Antibody Fv design against a MarR family transcriptional regulator from Thermoprotei

Target sequence: MLDEEFEVLYEVLLYPSINVNKLYQSLSGKISKVKLISLIKRLSDLGLIRTVRDPRHKQRIMLFLREDIQALAQRFLIEPINDKGRDVVKEAERLIRSYMEVASSVRDPVAKEFLKKLVTVEVDRLLSLVM

Starting Fv: VH: QVQLTESGPGLVAPSQSLSITCTVSGFGLTKYDIHWVRQPPGKGLEWLVVIDRDGEADYNSALKSRLSISKDNSKSQVFLKMNSLQTDDTAMYYCARLPNFAYWGQGTTLTVSS VL: DIELTQSPATLSVTPGDSVSLSCRASQSISYFAHWYQQKSHESPRLLIKYAWVSVSGIPSRFSGSGSGTDFTLSINSVETEDFGMYFCQQDLFPYRTFGGGTKLEIK

Here is the predicted structure of the unmutated complex.
Amino acid sequence: MLDEEFEVLYEVLLYPSINVNKLYQSLSGKISKVKLISLIKRLSDLGLIRTVRDPRHKQRIMLFLREDIQALAQRFLIEPINDKGRDVVKEAERLIRSYMEVASSVRDPVAKEFLKKLVTVEVDRLLSLVM
Amino acid sequence: QVQLTESGPGLVAPSQSLSITCTVSGFGLTKYDIHWVRQPPGKGLEWLVVIDRDGEADYNSALKSRLSISKDNSKSQVFLKMNSLQTDDTAMYYCARLPNFAYWGQGTTLTVSS
Amino acid sequence: DIELTQSPATLSVTPGDSVSLSCRASQSISYFAHWYQQKSHESPRLLIKYAWVSVSGIPSRFSGSGSGTDFTLSINSVETEDFGMYFCQQDLFPYRTFGGGTKLEIK
């Protein structure tokens, strides 16, 4: 999974229903608009995201992760707050154990690849909070 | 730590305007949406408005004609204004960041009374 | 707009009972339903996100289920600290809708 593909999926995970223009603004320092449109099409073709027209603003395209992926991936999100009471080792262990439990039930190799990269990124964020 | 704090006038006469400020800390307004929700005494939660990270807003359709929202990213403040207040606008007013990760302010009480 | 109907309006229980609270949407909201608890004189607290996803720090006796239009919050073996209001909320679109709430009280 390309880093840019992951960045798109991660932003949609954090902000379900995000429209394409807002997604671009979040990623404009990392991804050009032309490339973003291409990534959205590729991720939609892979079945990882879907597009829905905003019923209040029908020229806006909203983005959602596939519902099962959204629900499973929410378990791995961590709060990026440096809290002195935080047990980083225990939290990292929880993330890895949760992935191993979920990975056995996820049959889609593309969805599994996303969840694996998500856990890796979240563990890295935990480690960065203490450094 | 993430914190949201509402401040407002407390007591306002009917037909006047409300102005409430939400001050946030522990995160920046350039990446997160802020919602306003009110709760009349003894009643449920009523969503009012969201202001997104770009400063664009979506309003409760029933209240849209009376609501406006703005923010100052550099001051970490969100401003809610409601015009033409009536006694049934009496409520606790909350600002919140929802849902990833969910944080609510403690709320500020508005009483609309003559 | 999407309307959420919660039932029952009030649920009177004895500690130790297991209960279910219902939330019904006027149209499909997929998995985009969340549950909040609000105790007297407190701000709402998120219990369950995305229909069934547990929130860190929430007791395991709280669980969620459902998709589409029908959602359930289950509390296994109610404890005395569980009294209060319970609200469901949708966020399929940028605007939010809350249900009218269910009051959980001691019998």
């Amino acid at each position: 999974m390309l880093d840019e593909e992951f960045e798109v999926l991660y932003e949609v995970l954090l902000y379900p229903s995000i429209n394409v223009n807002k997604l671009y603004q979040s990623l404009s320092g990392k991804i050009s608009k032309v490339k973003l449109i291409s990534l959205i099409k590729r991720l939609s073709d892979l079945g990882l995201i879907r597009t829905v027209r905003d019923p209040r603003h029908k020229q806006r395209i909203m983005l959602f992760l596939r519902e099962d992926i959204q629900a499973l991936a929410q378990r791995f999100l961590i709060e990026p707050i440096n809290d002195k009471g935080r047990d980083v080792v225990k939290e990292a262990e929880r993330l890895i154990r949760s992935y191993m439990e979920v990975a056995s039930s996820v049959r889609d190799p593309v969805a599994k690849e996303f969840l694996k990269k998500l856990v890796t990124v979240e563990v890295d964020r935990l480690l960065s909070l203490v450094m | 730590q993430v914190q949201l704090t509402e401040s407002g006038p407390g007591l306002v006469a009917p037909s006047q305007s409300l102005s409430i400020t939400c001050t946030v800390s522990g995160f920046g307004l350039t990446k997160y949406d802020i919602h306003w929700v009110r709760q009349p005494p003894g009643k449920g939660l009523e969503w009012l408005v969201v202001i997104d990270r770009d400063g664009e807003a979506d309003y409760n359709s029933a209240l849209k004609s009376r609501l406006s929202i703005s923010k100052d990213n550099s001051k970490s403040q969100v401003f809610l204004k409601m015009n033409s207040l009536q006694t049934d606008d009496t409520a606790m007013y909350y600002c919140a960041r929802l849902p990833n990760f969910a944080y609510w302010g403690q709320g500020t009480t508005l009483t609309v009374s003559s | 707009d999407i309307e959420l109907t919660q039932s029952p309006a009030t649920l009177s229980v004895t500690p130790g009972d297991s209960v279910s609270l219902s939330c019904r949407a006027s149209q499909s909201i997929s998995y985009f339903a969340h549950w909040y608890q609000q105790k007297s004189h407190e701000s709402p607290r998120l219990l369950i996100k995305y229909a069934w996803v547990s929130v860190s720090g929430i007791p395991s006796r709280f669980s969620g289920s459902g998709s589409g239009t029908d959602f359930t919050l289950s509390i296994n073996s109610v404890e005395t600290e569980d009294f209060g209001m319970y609200f469901c909320q949708q966020d399929l679109f940028p605007y939010r809708t809350f249900g009218g709430g269910t009051k959980l009280e001691i019998k």

Heavy and light chain residues carry the prefixes H: and L:, and target residues have none. Numbering is sequential along each chain. All structures and binding outcomes here are computed estimates, and none has been measured.

The site combines helices and loops. In the starting design, CDR-H2 faces Glu11, Tyr15, Lys22 and Ser26, while CDR-H3 meets the loop from Leu77 to Glu79. The light chain covers Pro16, Arg56, Phe64 and the helix bearing Glu67, Ala71 and Gln74. Each variant is built on, and compared with, the working design, meaning the best so far.

1. Glutamate goes in place of H:Asp58, which grazes His57, and proline in place of L:Tyr95, which packs against Arg56. Carrying these changes, the binder is predicted to attach more firmly, and this becomes the working design. Neither new residue holds a steady contact. H:Asp54 gains a salt bridge to Lys22, while H:Tyr59 and L:Asp1 release Arg56. Proline may stiffen CDR-L3, but the contacts leave the gain unexplained.

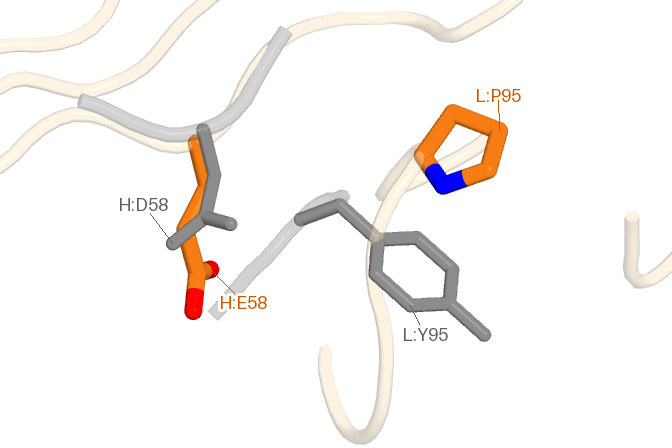
Proline in place of L:Tyr95 and glutamate in place of H:Asp58, with the old binder overlaid on the new pose, old side chains gray, new ones orange and no target residues (blue elsewhere) near enough to draw. Dashes in these pictures mark polar contacts in a single prediction; the text counts only contacts that most of the models share.

2. Threonine goes in place of H:Arg97, which forms a salt bridge with Glu79, and asparagine in place of L:Tyr50, which rests on Pro16 and Gln74. In this variant, the modelled bond with the target is far weaker. No reliable pose emerges, so losing the charge, the ring or both could be responsible.

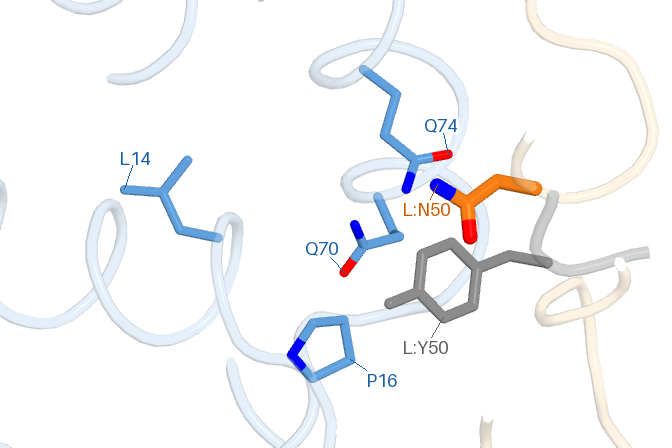
Asparagine in place of L:Tyr50, with Leu14, Pro16, Gln70 and Gln74.

3. This variant has isoleucine in place of H:Tyr32, which brushes Pro80, and tryptophan in place of H:Asp52, a salt-bridge partner of Lys22. There is reason to expect weaker binding. The isoleucine finds no steady partner, and the tryptophan packs on Lys22, probably a poor trade for a complementary charge. H:Tyr103 also loses Glu79.

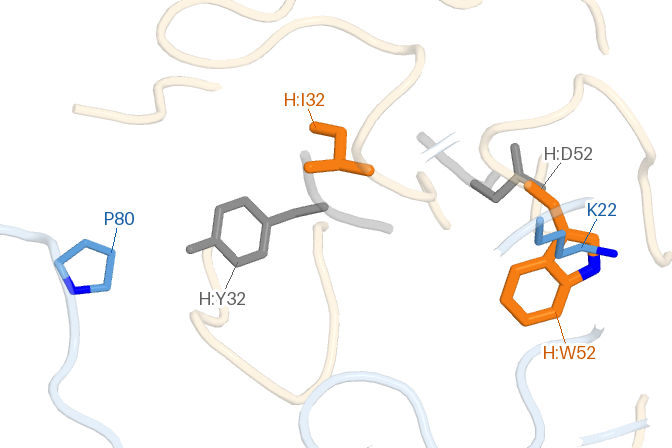
Tryptophan in place of H:Asp52 and isoleucine in place of H:Tyr32, with Lys22 and Pro80.

4. Isoleucine goes in place of H:Phe101, phenylalanine in place of L:Tyr31 and tryptophan in place of L:Tyr50. The old rings cover Leu77 to Glu79, Glu67 and Gln70, and Pro16 and Gln74, respectively. If these changes are applied, predicted binding drops sharply. The pose is too uncertain to trace the loss to any one of them.

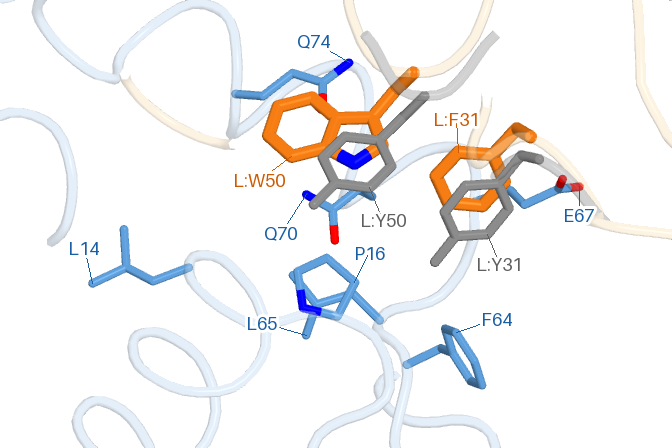
Phenylalanine in place of L:Tyr31 and tryptophan in place of L:Tyr50, with Pro16, Glu67, Gln70 and Gln74.

5. Glutamate goes in place of L:Pro94, whose backbone hydrogen-bonds to Arg56. Carrying it, the binder is expected to attach far less firmly. The backbone bond survives, but no salt bridge forms, and H:Tyr103 loses its hydrogen bond to Glu79. Proline's rigidity may be what holds CDR-L3 in shape.

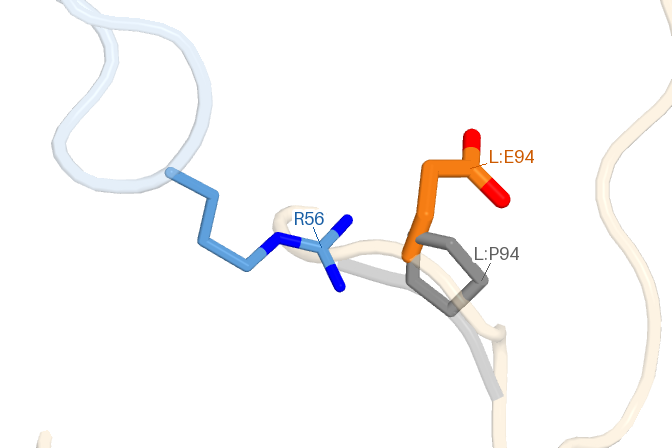
Glutamate in place of L:Pro94, with Arg56.

6. Serine goes in place of H:Asn100, which lightly touches Leu13, Leu14, Gln74 and Leu77, and tryptophan in place of L:Phe32, which lies against Pro16 and Phe64. Here the computed bond is much weaker than in the working design. Serine only skims Leu14 and Gln74. Tryptophan keeps the old partners, but L:Tyr31 loses Gln70, possibly through crowding.

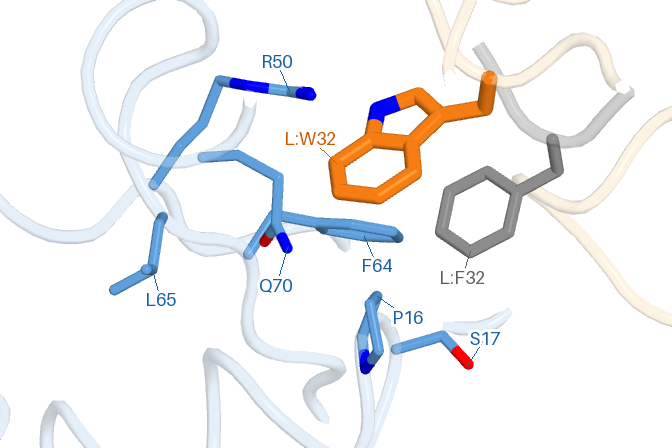
Tryptophan in place of L:Phe32, with Pro16, Phe64 and Gln70.

7. The change is glutamine in place of L:Tyr50, the ring on Pro16 and Gln74. There is reason to expect that it weakens binding. Glutamine keeps Gln74 but loses Pro16, suggesting that the aromatic face against the proline matters.

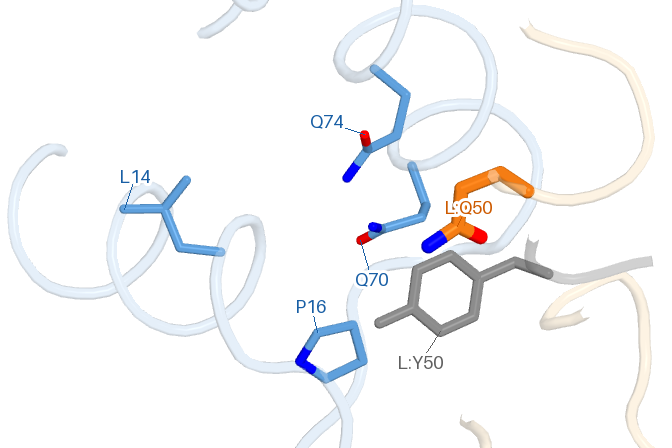
Glutamine in place of L:Tyr50, with Pro16 and Gln74.

8. Tyrosine goes in place of H:Asn100, which sits loosely by Leu13, Leu14, Gln74 and Leu77. If it is applied, modelled binding goes down. Yet tyrosine hydrogen-bonds to the backbone of Leu14 and Tyr15 and packs on both and on Pro16. These contacts do not explain the loss, though the ring may be too bulky.

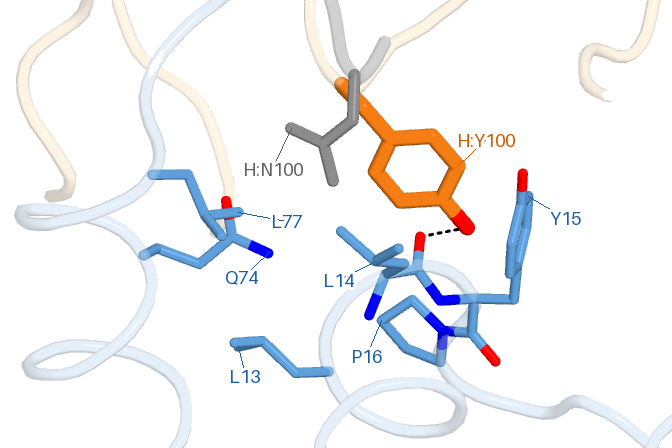
Tyrosine in place of H:Asn100, with Leu14, Tyr15 and Pro16.

9. Arginine goes in place of H:Phe101, which covers Leu77 to Glu79, and tyrosine in place of L:Phe32, on Pro16 and Phe64. Carrying both, the binder is predicted to attach less firmly. Tyrosine keeps the same partners. Arginine bonds to Glu122 and the Ile78 backbone but nears the like-charged Arg125, and the salt bridges of H:Arg97 and H:Asp54 disappear. Either change could be the cause.

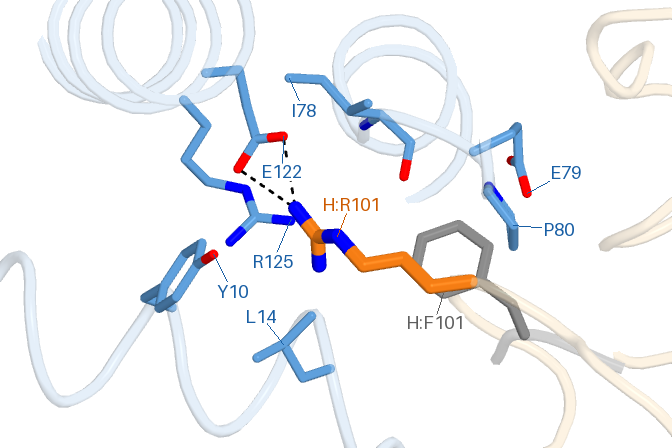
Arginine in place of H:Phe101, with Ile78, Glu122 and Arg125.

10. Lysine goes in place of H:Asn100, in slight contact with Leu13, Leu14, Gln74 and Leu77. In this variant, the predicted bond is weaker. Lysine packs on Leu14 but finds no acidic partner, and its charge probably sits poorly among leucines.

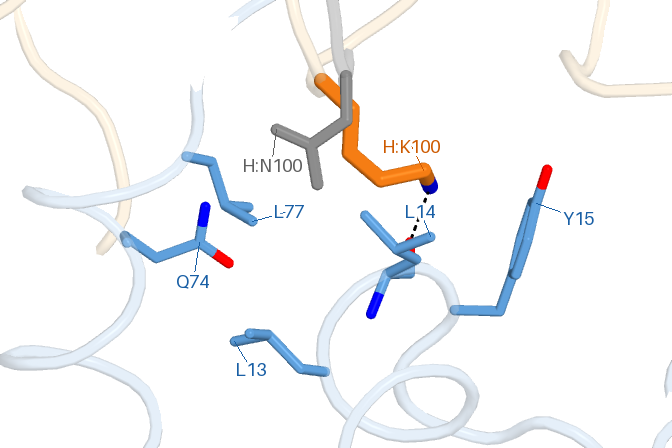
Lysine in place of H:Asn100, with Leu13, Leu14 and Leu77.

11. This variant has valine in place of H:Phe101, on Leu77 to Glu79, and phenylalanine in place of L:Trp52, on Ala71. There is reason to expect far weaker binding. Phenylalanine keeps Ala71, while valine meets Glu79 and Pro80 but misses Leu77 and Ile78, perhaps being too short. H:Arg97 and H:Tyr103 lose their bonds to Glu79, although L:Lys49 gains one.

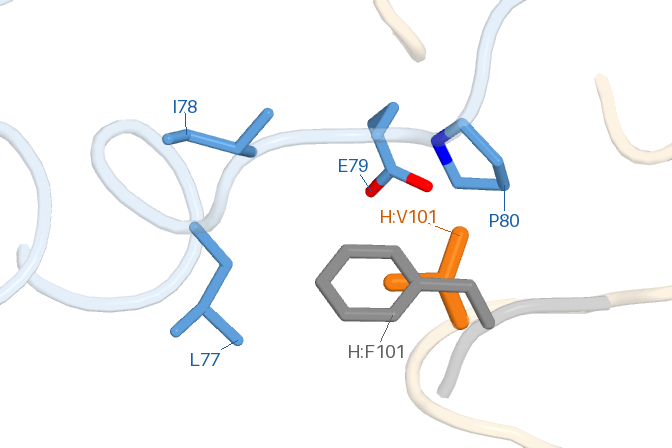
Valine in place of H:Phe101, with Leu77, Ile78, Glu79 and Pro80.

12. Leucine goes in place of H:Asn100, which only grazes Leu13, Leu14, Gln74 and Leu77. If it is applied, computed binding rises greatly, and the variant becomes the working design. Leucine packs on Leu14, while H:Phe101 adds Pro80 and L:Tyr31 adds Phe64. It probably suits this hydrophobic patch by filling it without lysine's charge or tyrosine's bulk.

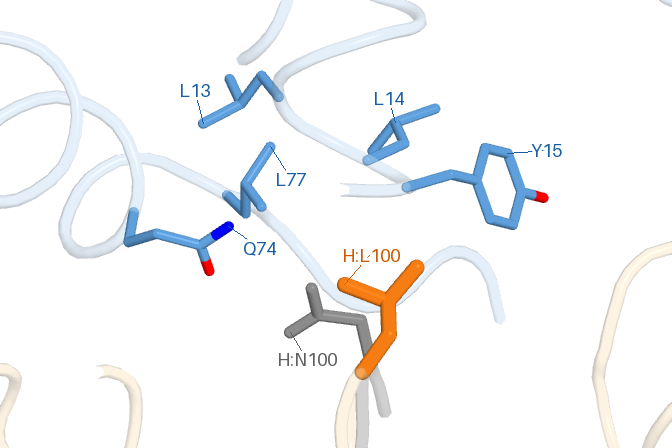
Leucine in place of H:Asn100, with Leu13, Leu14 and Leu77.

13. Leucine goes in place of H:Pro99, which has no steady contact, and tyrosine in place of L:Phe32, now on Pro16, Ser17 and Phe64. Carrying these, the binder is expected to attach much less firmly. Leucine just brushes Tyr15 and Pro16, tyrosine retains only Phe64, and L:Tyr31 loses Phe64 and Leu65. A looser CDR-H3 or an ill-fitting hydroxyl could account for this.

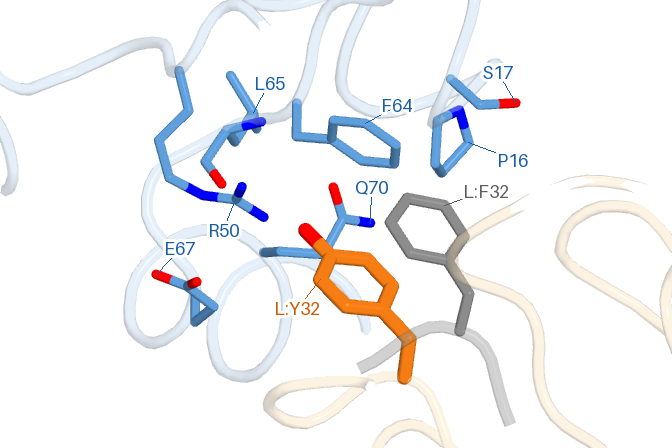
Tyrosine in place of L:Phe32, with Pro16, Ser17, Phe64 and Leu65.

14. Phenylalanine goes in place of H:Asp54, which pairs with Lys22, and valine in place of L:Tyr31, which touches Phe64, Glu67, Gln70 and the Leu65 backbone. The modelled bond is about as strong as in the working design, which stays unchanged. Phenylalanine packs on Lys22 and Gln25, while valine keeps only Glu67. A gain and a loss may cancel.

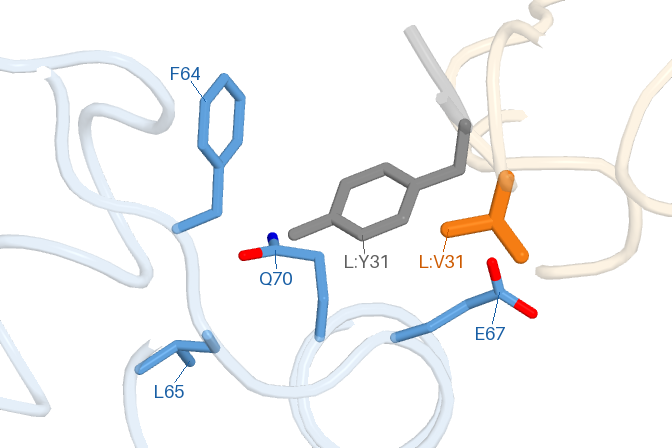
Valine in place of L:Tyr31, with Phe64, Leu65, Glu67 and Gln70.

15. Tyrosine goes in place of L:Phe32, on Pro16, Ser17 and Phe64, and leucine in place of L:Val53, on Ala71 and Gln74. There is reason to expect much weaker binding. Leucine keeps valine's partners, but tyrosine loses Ser17 and H:Tyr103 leaves Glu79. Suspicion falls on the hydroxyl, although that change is never tested alone.

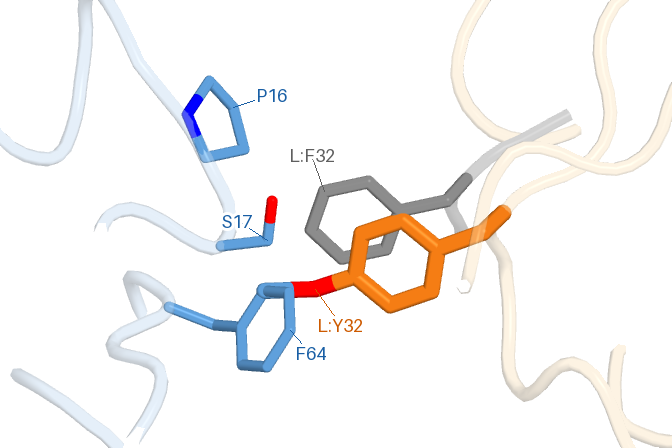
Tyrosine in place of L:Phe32, with Pro16, Ser17 and Phe64.

16. Phenylalanine goes in place of H:Asp54 and aspartate in place of H:Glu56, both salt-bridged to Lys22, with arginine in place of H:Phe101, which spans Leu77 to Pro80. If these are applied, predicted binding goes up, giving a new working design. Phenylalanine packs on Lys22, Gln25 and Ser26, and aspartate keeps the salt bridge. Arginine bonds to Tyr10, Glu122 and the Ile78 backbone and packs on Pro80 and, despite their like charge, Arg125. The wider reach may outweigh the bonds H:Arg97 and H:Tyr103 lose to Glu79, but no single change can be credited.

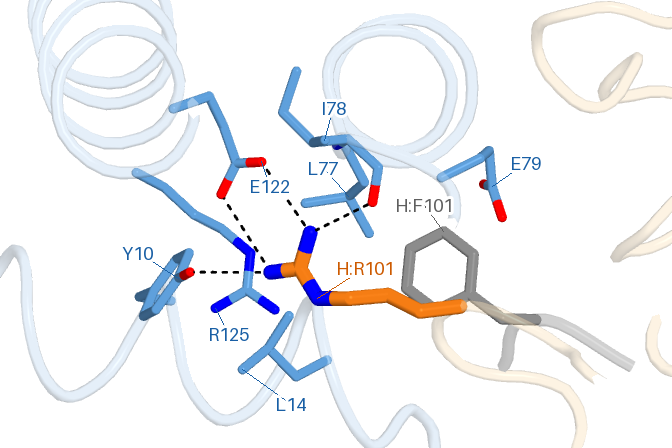
Arginine in place of H:Phe101, with Tyr10, Ile78, Glu122 and Arg125.

17. Phenylalanine goes in place of H:Tyr32, which now hydrogen-bonds to Arg125. Carrying it, the binder is predicted to attach about as firmly, and the change is not kept. The ring merely brushes Tyr15, so the lost hydrogen bond seems to contribute little.

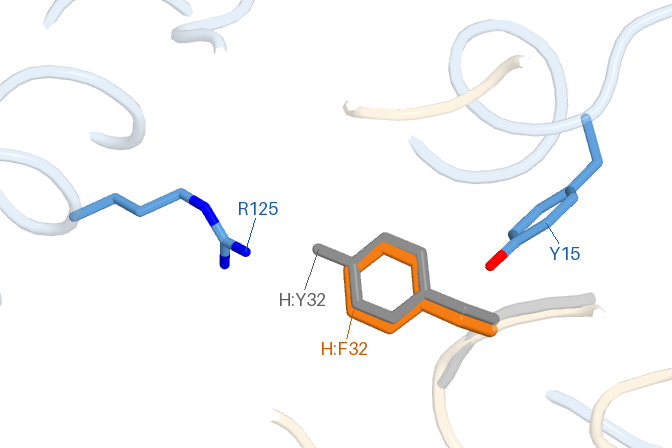
Phenylalanine in place of H:Tyr32, with Tyr15 and Arg125.

The best design is variant 16, which also carries the changes from variants 1 and 12. Its interface is modelled with confidence, and it is predicted to bind far better than the start.

Final Fv: VH: QVQLTESGPGLVAPSQSLSITCTVSGFGLTKYDIHWVRQPPGKGLEWLVVIDRFGDAEYNSALKSRLSISKDNSKSQVFLKMNSLQTDDTAMYYCARLPLRAYWGQGTTLTVSS VL: DIELTQSPATLSVTPGDSVSLSCRASQSISYFAHWYQQKSHESPRLLIKYAWVSVSGIPSRFSGSGSGTDFTLSINSVETEDFGMYFCQQDLFPPRTFGGGTKLEIK

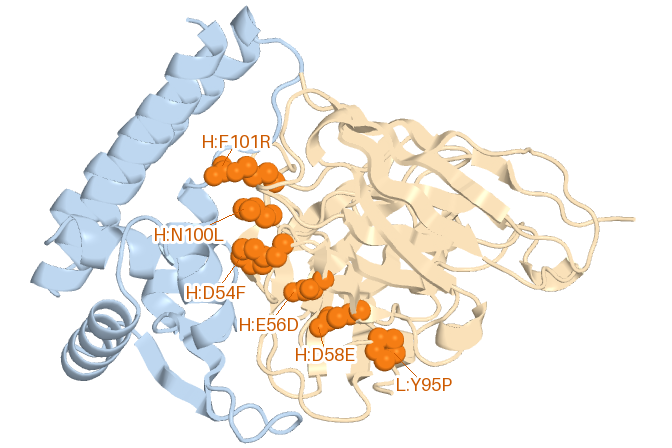
The final complex, with the target pale blue, the binder pale orange and side chains that differ from the start as orange spheres.

The predictions most clearly favor a medium-sized nonpolar side chain against Leu14, with H:Leu100 ahead of asparagine, lysine and tyrosine. They also favor keeping L:Tyr50 on Pro16 and Gln74, and L:Pro94 beside Arg56. L:Phe32 appears to suit Pro16 and Phe64, since every variant enlarging it fares worse, though always alongside another change.

Around Lys22, the favored arrangement is acidic H:Asp52 and H:Asp56 with aromatic H:Phe54. H:101 seems to need a long or large side chain at the Ile78 loop: phenylalanine serves, and arginine reaches Glu122, but it comes out ahead only with H:Leu100, the CDR-H2 changes and L:Phe32 intact. The predictions argue against charge beside Leu14 and, less certainly, short branched residues at H:101 or removing H:Pro99. Added hydrogen bonds alone are a poor guide to predicted binding at this site.